Client: The target is a carrier domain-containing protein from Bacteroidota: MQHRKRIAIYRALRKLGVPRDEITLASKFNKDLHFDEKDWICLLFLVESRLNISIDDAEIHPSDSIRDFVQLIEMGSQQKSFKS

The starting nanobody, numbered sequentially along its chain, is: QVQLQESGGGLVQAGGSLRLSCAASGRLSSDTDMGWFRKAPGKEREFVAAIDLRDGDTYYADSVKGRFAFSRDNAKNTVYLQMNSLKPEDTAVYYCVALDLSGVDRRGGGPDLYWGQGTQVTVSS

Co-folded model of the target and the binder:
Amino acid sequence: MQHRKRIAIYRALRKLGVPRDEITLASKFNKDLHFDEKDWICLLFLVESRLNISIDDAEIHPSDSIRDFVQLIEMGSQQKSFKS
Amino acid sequence: QVQLQESGGGLVQAGGSLRLSCAASGRLSSDTDMGWFRKAPGKEREFVAAIDLRDGDTYYADSVKGRFAFSRDNAKNTVYLQMNSLKPEDTAVYYCVALDLSGVDRRGGGPDLYWGQGTQVTVSS
């Protein structure tokens, strides 16, 4: 289940041209991958469509690492359906 | 350069149907994802539906699955979103988006992203 999410994120990054060597948990989107606002919009669309989820833009930060993004996606699918 | 034009929004009673159109002016490669997201006042944007133009695969948010359907008109460079069994929670501005992934290379170029101005869908109870 979490394996599918990591695969989808990996594939989206590859589609956006990120070299395989640069896809590590420590890689930072702004400083290491040089993502701009357009790159983020594209990444979110690819991930949301393939995983059938909605990602809250307010939880995305320019200094995030791939680890932070993976954790956001994995946590959201487990807990976001809980309603008070 | 590609421009997207949405149409087909409007007012409809719950249980009704609308058909959104997104026409692309200009050339999109076969290596393109097209789709829709929506934004309601006071809420974050929400993925609705997408189609991968390379193979025709479609993707839908759980909240719309079974009620919304993609189709395309190859001759008119247009995609459609048929929205059936509409609910008040479907009320939003719907935006068409196109991601042209041809030639993406982080050393030479990123994706081409296009989106429209949006079309209002209002579902009354």

Consultant: All structures and changes in binding discussed here are computed, not measured.

Client: The first trial is M34V/L99V/L101F, in CDR1 and CDR3. How does it fare?

Consultant: Predicted affinity rises, making this the current lead. V99 keeps target C42 and trades L46 for F45, while F101 adds L46 to its contact with target K15. Position 34 only grazes F45 either way. The nonpolar side chains may share this greasy patch better, but no single mutation can take the credit.

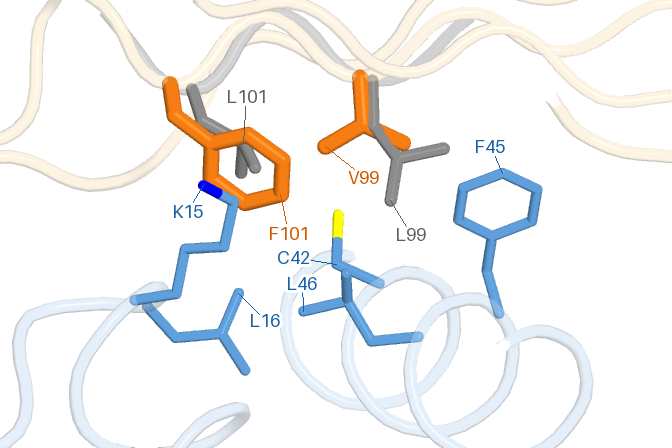
L99V and L101F beside target K15, L16, C42, F45 and L46, with old side chains gray, new ones orange and the target's residues blue. Each close-up shows one of several predicted models, with close polar atoms joined by dashes; the discussion ignores those that don't recur across predictions.

Client: What about D31N in CDR1?

Consultant: It ranks about the same, so the current lead stays. D31 forms a salt bridge with target K15, which neutral asparagine only brushes. That charge pair appears dispensable.

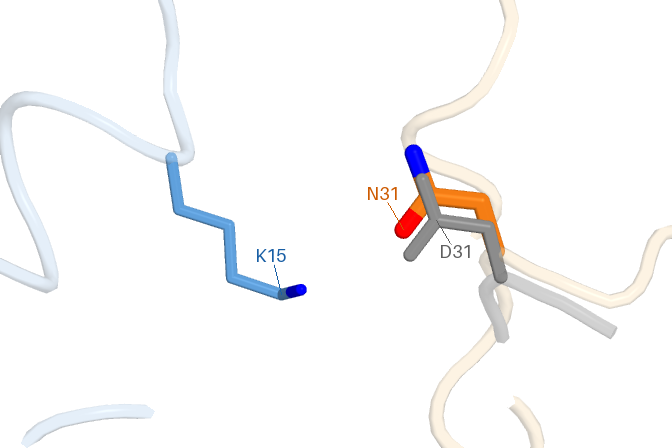
D31N with target K15.

Client: And V34L/V104L/L113F?

Consultant: It ranks far worse, and no reliable binding pose emerges. In the current lead, V34 skims target F45, while in CDR3, V104 rests on target L16 and L113 on K38 and I41. Every replacement is larger, so crowding is plausible, though I can't say where.

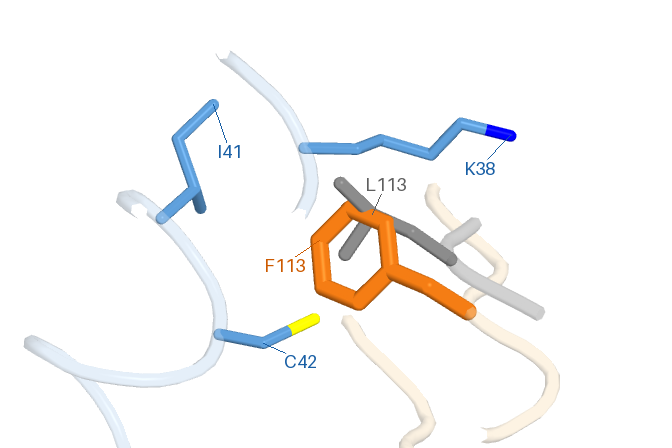
L113F with target K38, I41 and C42.

Client: What does R54S do in CDR2?

Consultant: Predicted affinity is essentially unchanged, and the mutation is not kept. Neither arginine nor serine holds a lasting contact with the target, which fits the indifference.

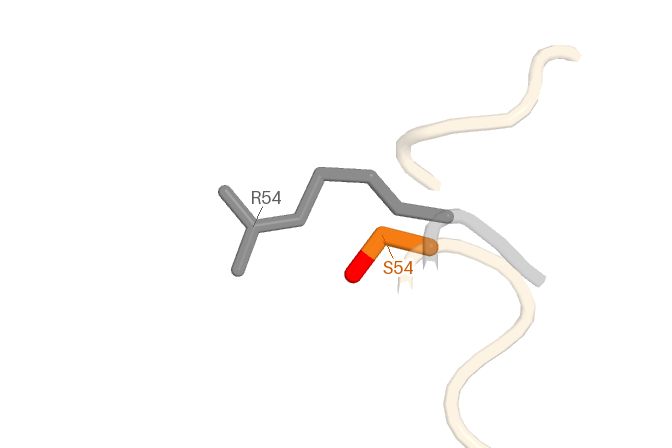
R54S, with no target residue close enough to draw.

Client: And D105N in CDR3?

Consultant: It scores level with the current lead, which stands. Neither side chain engages the target consistently, and removing this charge alone makes no evident difference.

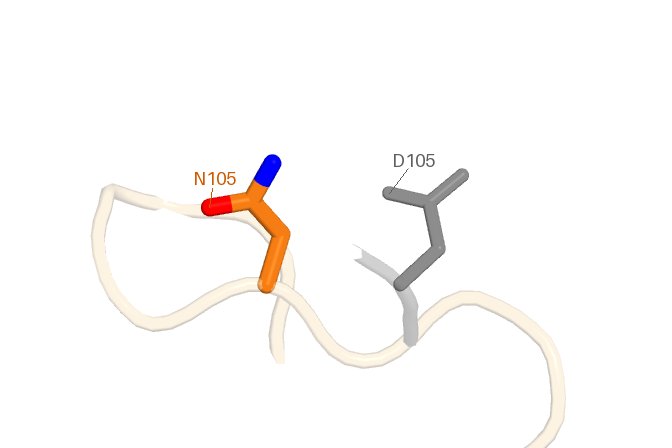
D105N, with the old binder laid onto the new pose and no target residue near enough to show.

Client: The next trial combines G35N/A50G/L113D.

Consultant: That is computed to be strongly unfavorable, with no dependable pose. Binder G35 and A50 lie by target F45, and L113 leans on target K38 and I41. Aspartate might seem a partner for lysine, but it gives up leucine's nonpolar surface. That loss, or disturbing the small residues around F45, could be responsible.

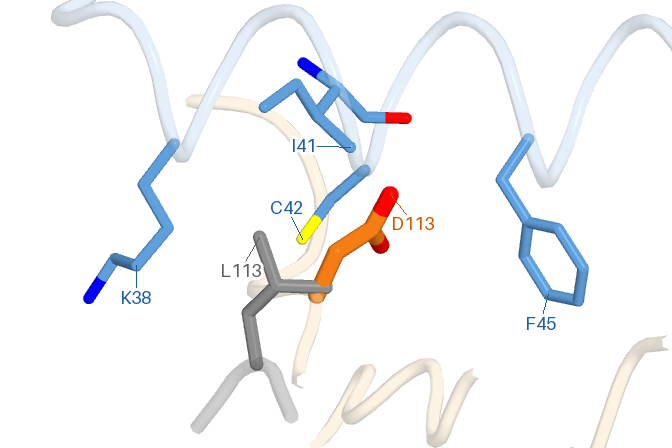
L113D, with the variant laid onto the earlier design's pose, beside target K38, I41, C42 and F45.

Client: How about D33E/D52E/Y59N, across CDR1 and CDR2?

Consultant: The ranking hardly moves, and the current lead stays. Both aspartates form salt bridges with target R50, and the longer glutamates lose them: E33 hydrogen-bonds to target S49 instead, and E52 only grazes R50. N59 keeps tyrosine's contact with S49 but loses R50. New contacts may compensate, including a backbone hydrogen bond from binder F47 to target S54.

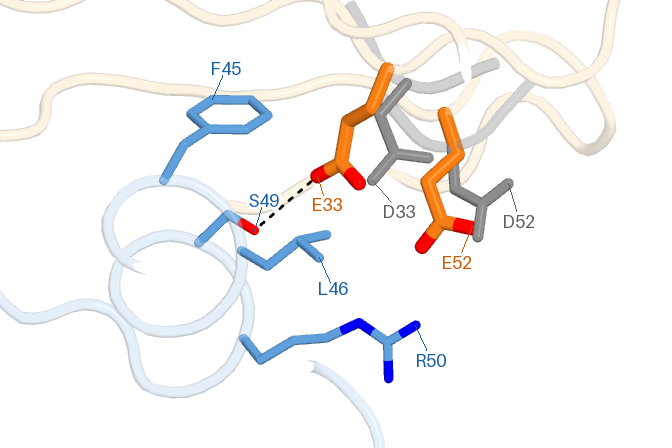
D33E and D52E with target F45, L46, S49 and R50.

Client: What happens with D57N/F101V/D105N?

Consultant: It scores above the current lead and replaces it. V101 keeps target K15 and releases L46, which binder D33 now touches. Binder D52 gains a salt bridge to K15, and F47 a backbone hydrogen bond to target S54. Binder positions 57, in CDR2, and 105 have no stable contacts before or after. Since D105N alone was neutral, the gain probably involves the other mutations.

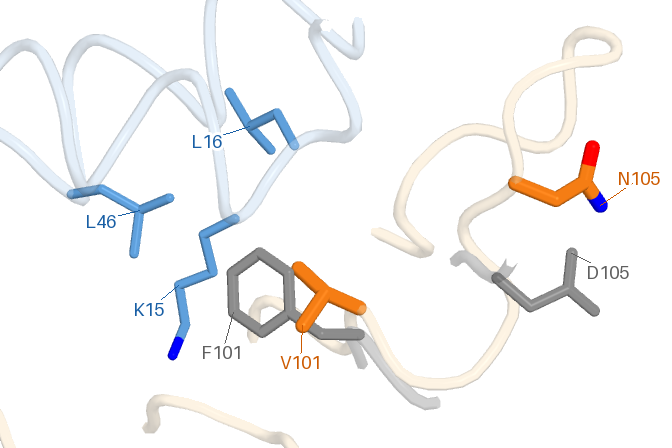
F101V and D105N with target K15, L16 and L46.

Client: Then D33G/Y59A/P111F?

Consultant: Predicted affinity falls sharply, and the pose becomes uncertain. Glycine and alanine remove side chains that meet target L46, S49 and R50. In CDR3, P111 sits against target L16 and C42, with a backbone hydrogen bond to K38. Phenylalanine may not fit there, but the effects can't be separated.

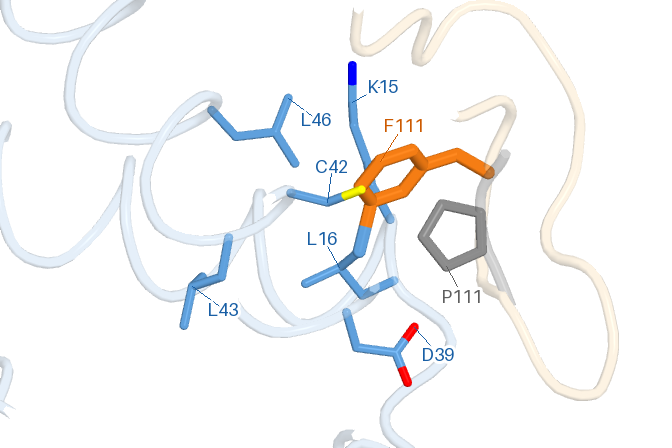
P111F with target K15, L16, D39, C42, L43 and L46.

Client: And Y59R by itself?

Consultant: It ranks about even and is not adopted. Tyrosine lies against target S49 and R50. Arginine hydrogen-bonds to R50's backbone but brings positive charges together, and binder D33 and D52 lose their salt bridges to R50. Gains, including binder F37 against target F45 and E48, may offset this.

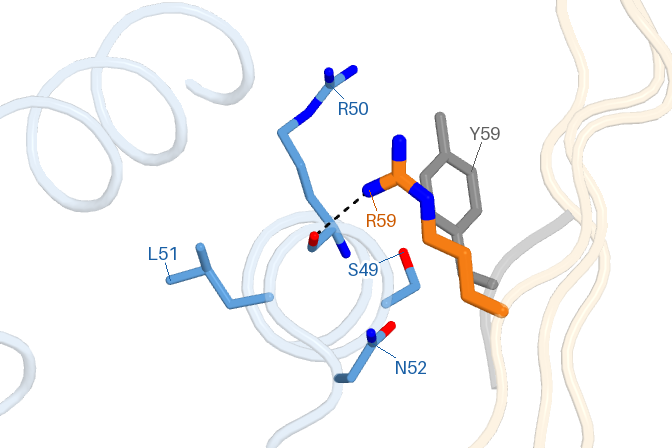
Y59R with target S49, R50, L51 and N52.

Client: What of Y59M/R106N/L113I?

Consultant: It scores far below the current lead, without a trustworthy pose. The mutations alter Y59's contact with target S49 and R50, CDR3 R106's with target P19, and L113's with target K38, I41 and C42. Position 59 has tolerated other residues, so I suspect the shortening at 106 or isoleucine's different branching at 113.

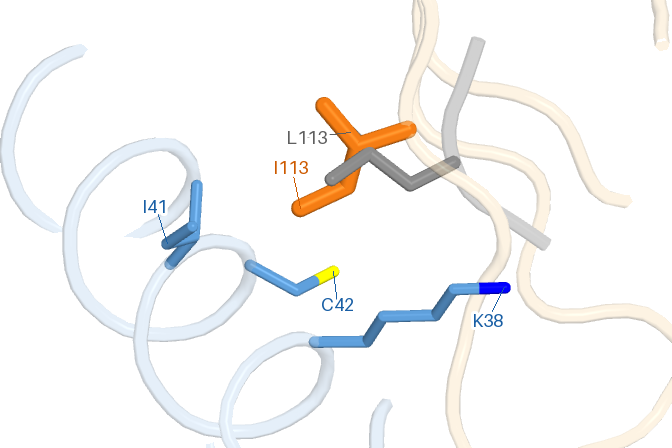
L113I with target K38, I41 and C42.

Client: How does D52L/V99L/R106K compare?

Consultant: It is computed to be highly unfavorable. L52 still touches target R50 but cannot form aspartate's salt bridges to it and K15. K106 loses arginine's contact with target P19 despite keeping the charge. L99 adds target L46 to C42 and F45, yet that extra contact does not rescue the combination.

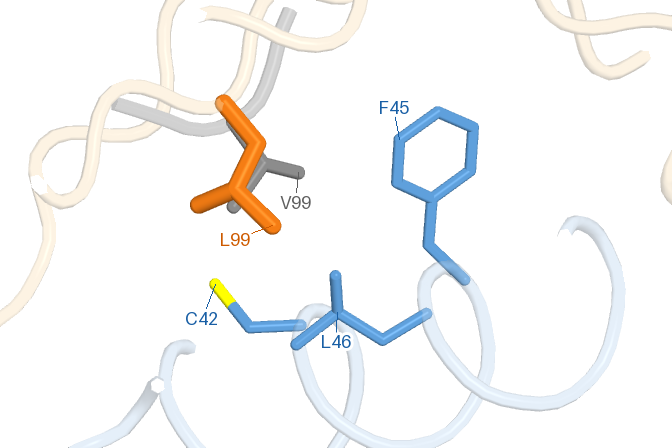
V99L with target C42, F45 and L46.

Client: And V104P alone?

Consultant: Predicted affinity drops steeply. Valine rests on target L16, whereas proline makes no lasting contact. Binder F47 also loses its hydrogen bond to target S54, though R106 gains a salt bridge to target D39. Proline restricts the backbone, so a reshaped loop may matter as much as the lost contact.

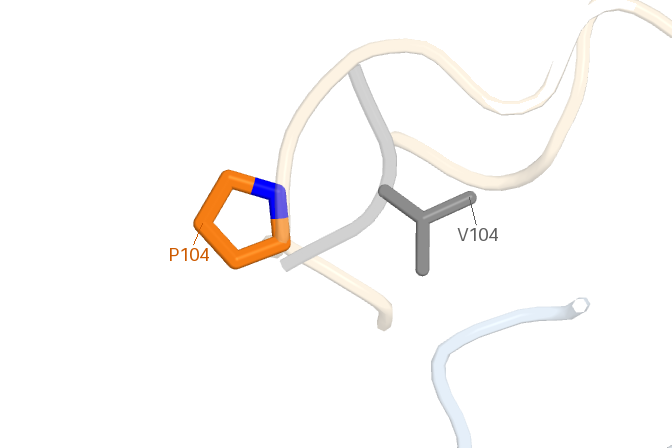
V104P, with the old binder laid onto the new pose and no target residue within drawing range.

Client: What about R107P, also in CDR3?

Consultant: It ranks better and becomes the current lead. Neither residue makes steady contact with the target, and binder V104 even loosens from target L16, so the contacts don't explain the gain. Proline might stabilize a useful loop shape here, but that is conjecture.

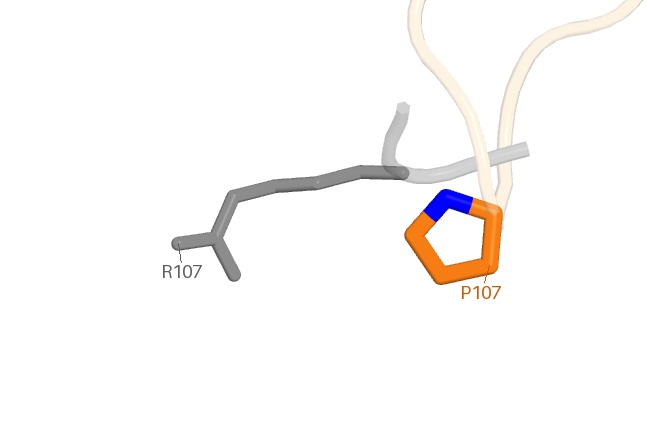
R107P, with no target residue close enough to draw.

Client: What does G35T/A50I/L113A give?

Consultant: A far worse ranking, and no well-defined pose. Threonine and isoleucine add bulk where binder G35 and A50 border target F45. Alanine removes most of the side chain covering target K38, I41 and C42. Either crowding or lost coverage could account for it.

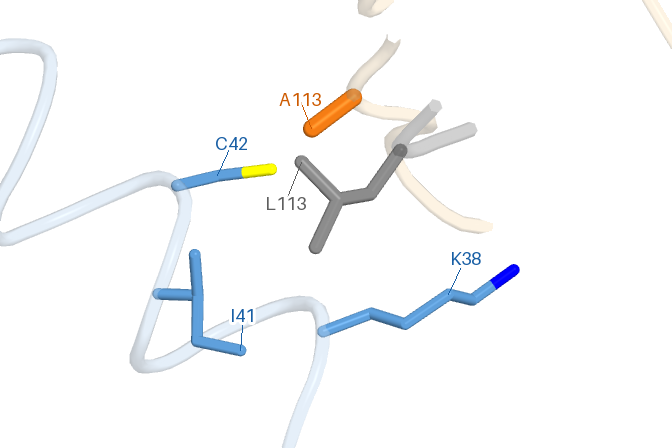
L113A with target K38, I41 and C42.

Client: And D52W/V97I/V104F?

Consultant: Predicted affinity falls a long way. W52 touches target R50 but forfeits the salt bridges to R50 and K15. In CDR3, I97 adds target C42 to its F45 contact, and F104 settles on target G17, which valine only brushed. Binder F47 and P111 lose backbone hydrogen bonds, so the new packing may not repay the polar losses.

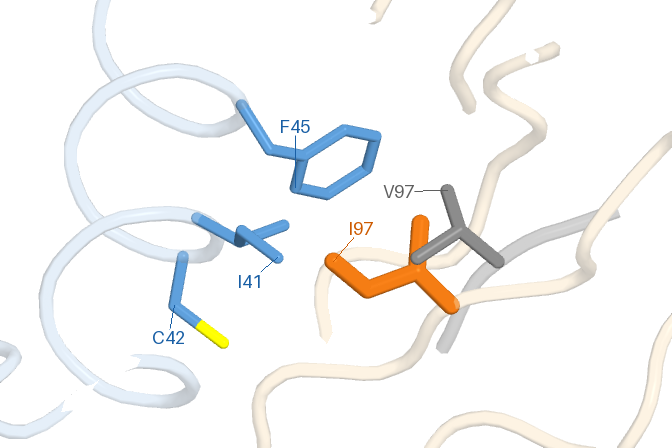
V97I with target I41, C42 and F45.

Client: How does Y59F/V99I/P111S do?

Consultant: It scores below the current lead, and the pose shifts. F59 leaves target S49 and R50 for N52. I99 adds target K15 and L46 to C42 and F45, but S111 loses proline's hold on target L16, C42 and K38. Binder D52's bridge to R50 also goes. Losing proline may unseat the loop, though it is not isolated here.

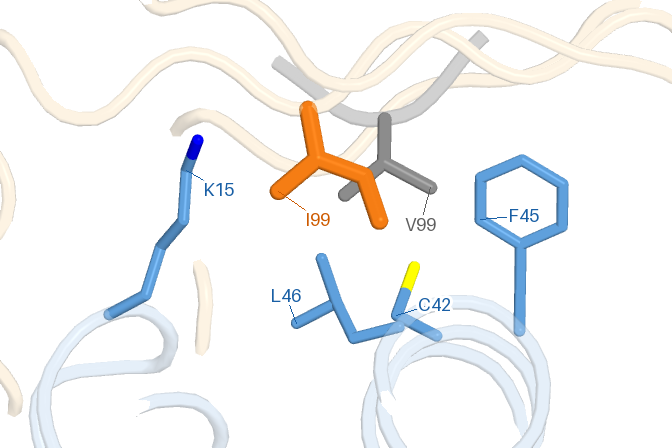
V99I with target K15, C42, F45 and L46.

Client: What about G35D/D52Q/P111R?

Consultant: This is computed to be very unfavorable, and no convincing pose is found. D35 would put a charge near target F45, Q52 removes the charge pairing with target K15 and R50, and R111 replaces a compact ring against target L16 and C42 with a long, charged chain. Any of these could hurt.

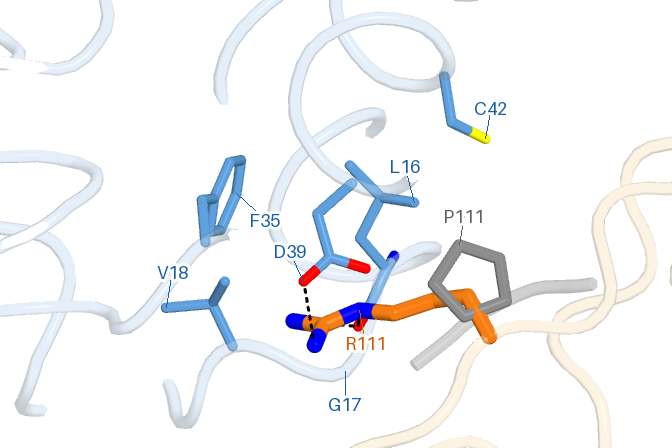
P111R with target L16, G17, V18, F35, D39 and C42.

Client: And V97W?

Consultant: Predicted affinity rises, and it becomes the current lead. Tryptophan contacts target F45, as valine did, but offers a broad aromatic face. Binder F37, L113 and W115 now meet F45 too, while F47 and A50 let go. The gain probably comes from this rearranged nonpolar enclosure.

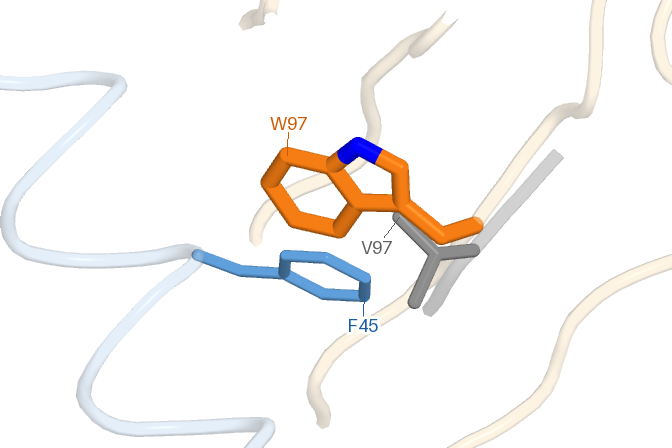
V97W with target F45.

Client: Which design is best overall?

Consultant: The current lead, carrying M34V/D57N/V97W/L99V/L101V/D105N/R107P. It ranks far better than the start, and its interface is predicted with confidence.

Its sequence is: QVQLQESGGGLVQAGGSLRLSCAASGRLSSDTDVGWFRKAPGKEREFVAAIDLRDGNTYYADSVKGRFAFSRDNAKNTVYLQMNSLKPEDTAVYYCWAVDVSGVNRPGGGPDLYWGQGTQVTVSS

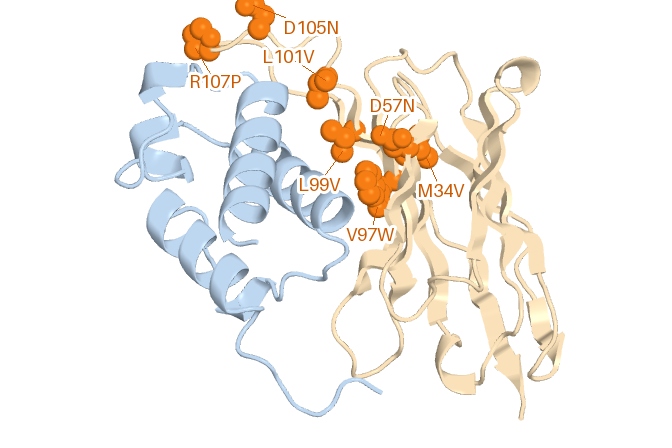
The whole final complex, target pale blue and binder pale orange, with side chains that differ from the start as orange spheres.

Client: So what does this target want from a binder?

Consultant: The predictions favor nonpolar cover for the helical face bearing target I41, C42, F45 and L46. Tryptophan at binder 97 has direct support, and works alongside F37, V99, L113 and W115. Smaller residues suit the adjoining patch: V101 at target K15, and V104 and P111 at target L16. Proline is favored at 107, away from the contacts.

Around that core, the best design pairs binder D33 and D52 with target R50, framework R45 with target E48 and D57, and R106 with target D39. Binder F47 and Y60 make backbone hydrogen bonds to target S54 and N52. The R50 bridges can be traded for other contacts without a predicted loss, and binder positions 31, 54, 59 and 105 show some tolerance.

The clearest thing to avoid is proline at 104. The predictions also discourage enlarging G35, removing the acid at 52, or replacing A50, R106, P111 or L113, although those warnings all come from combined mutations.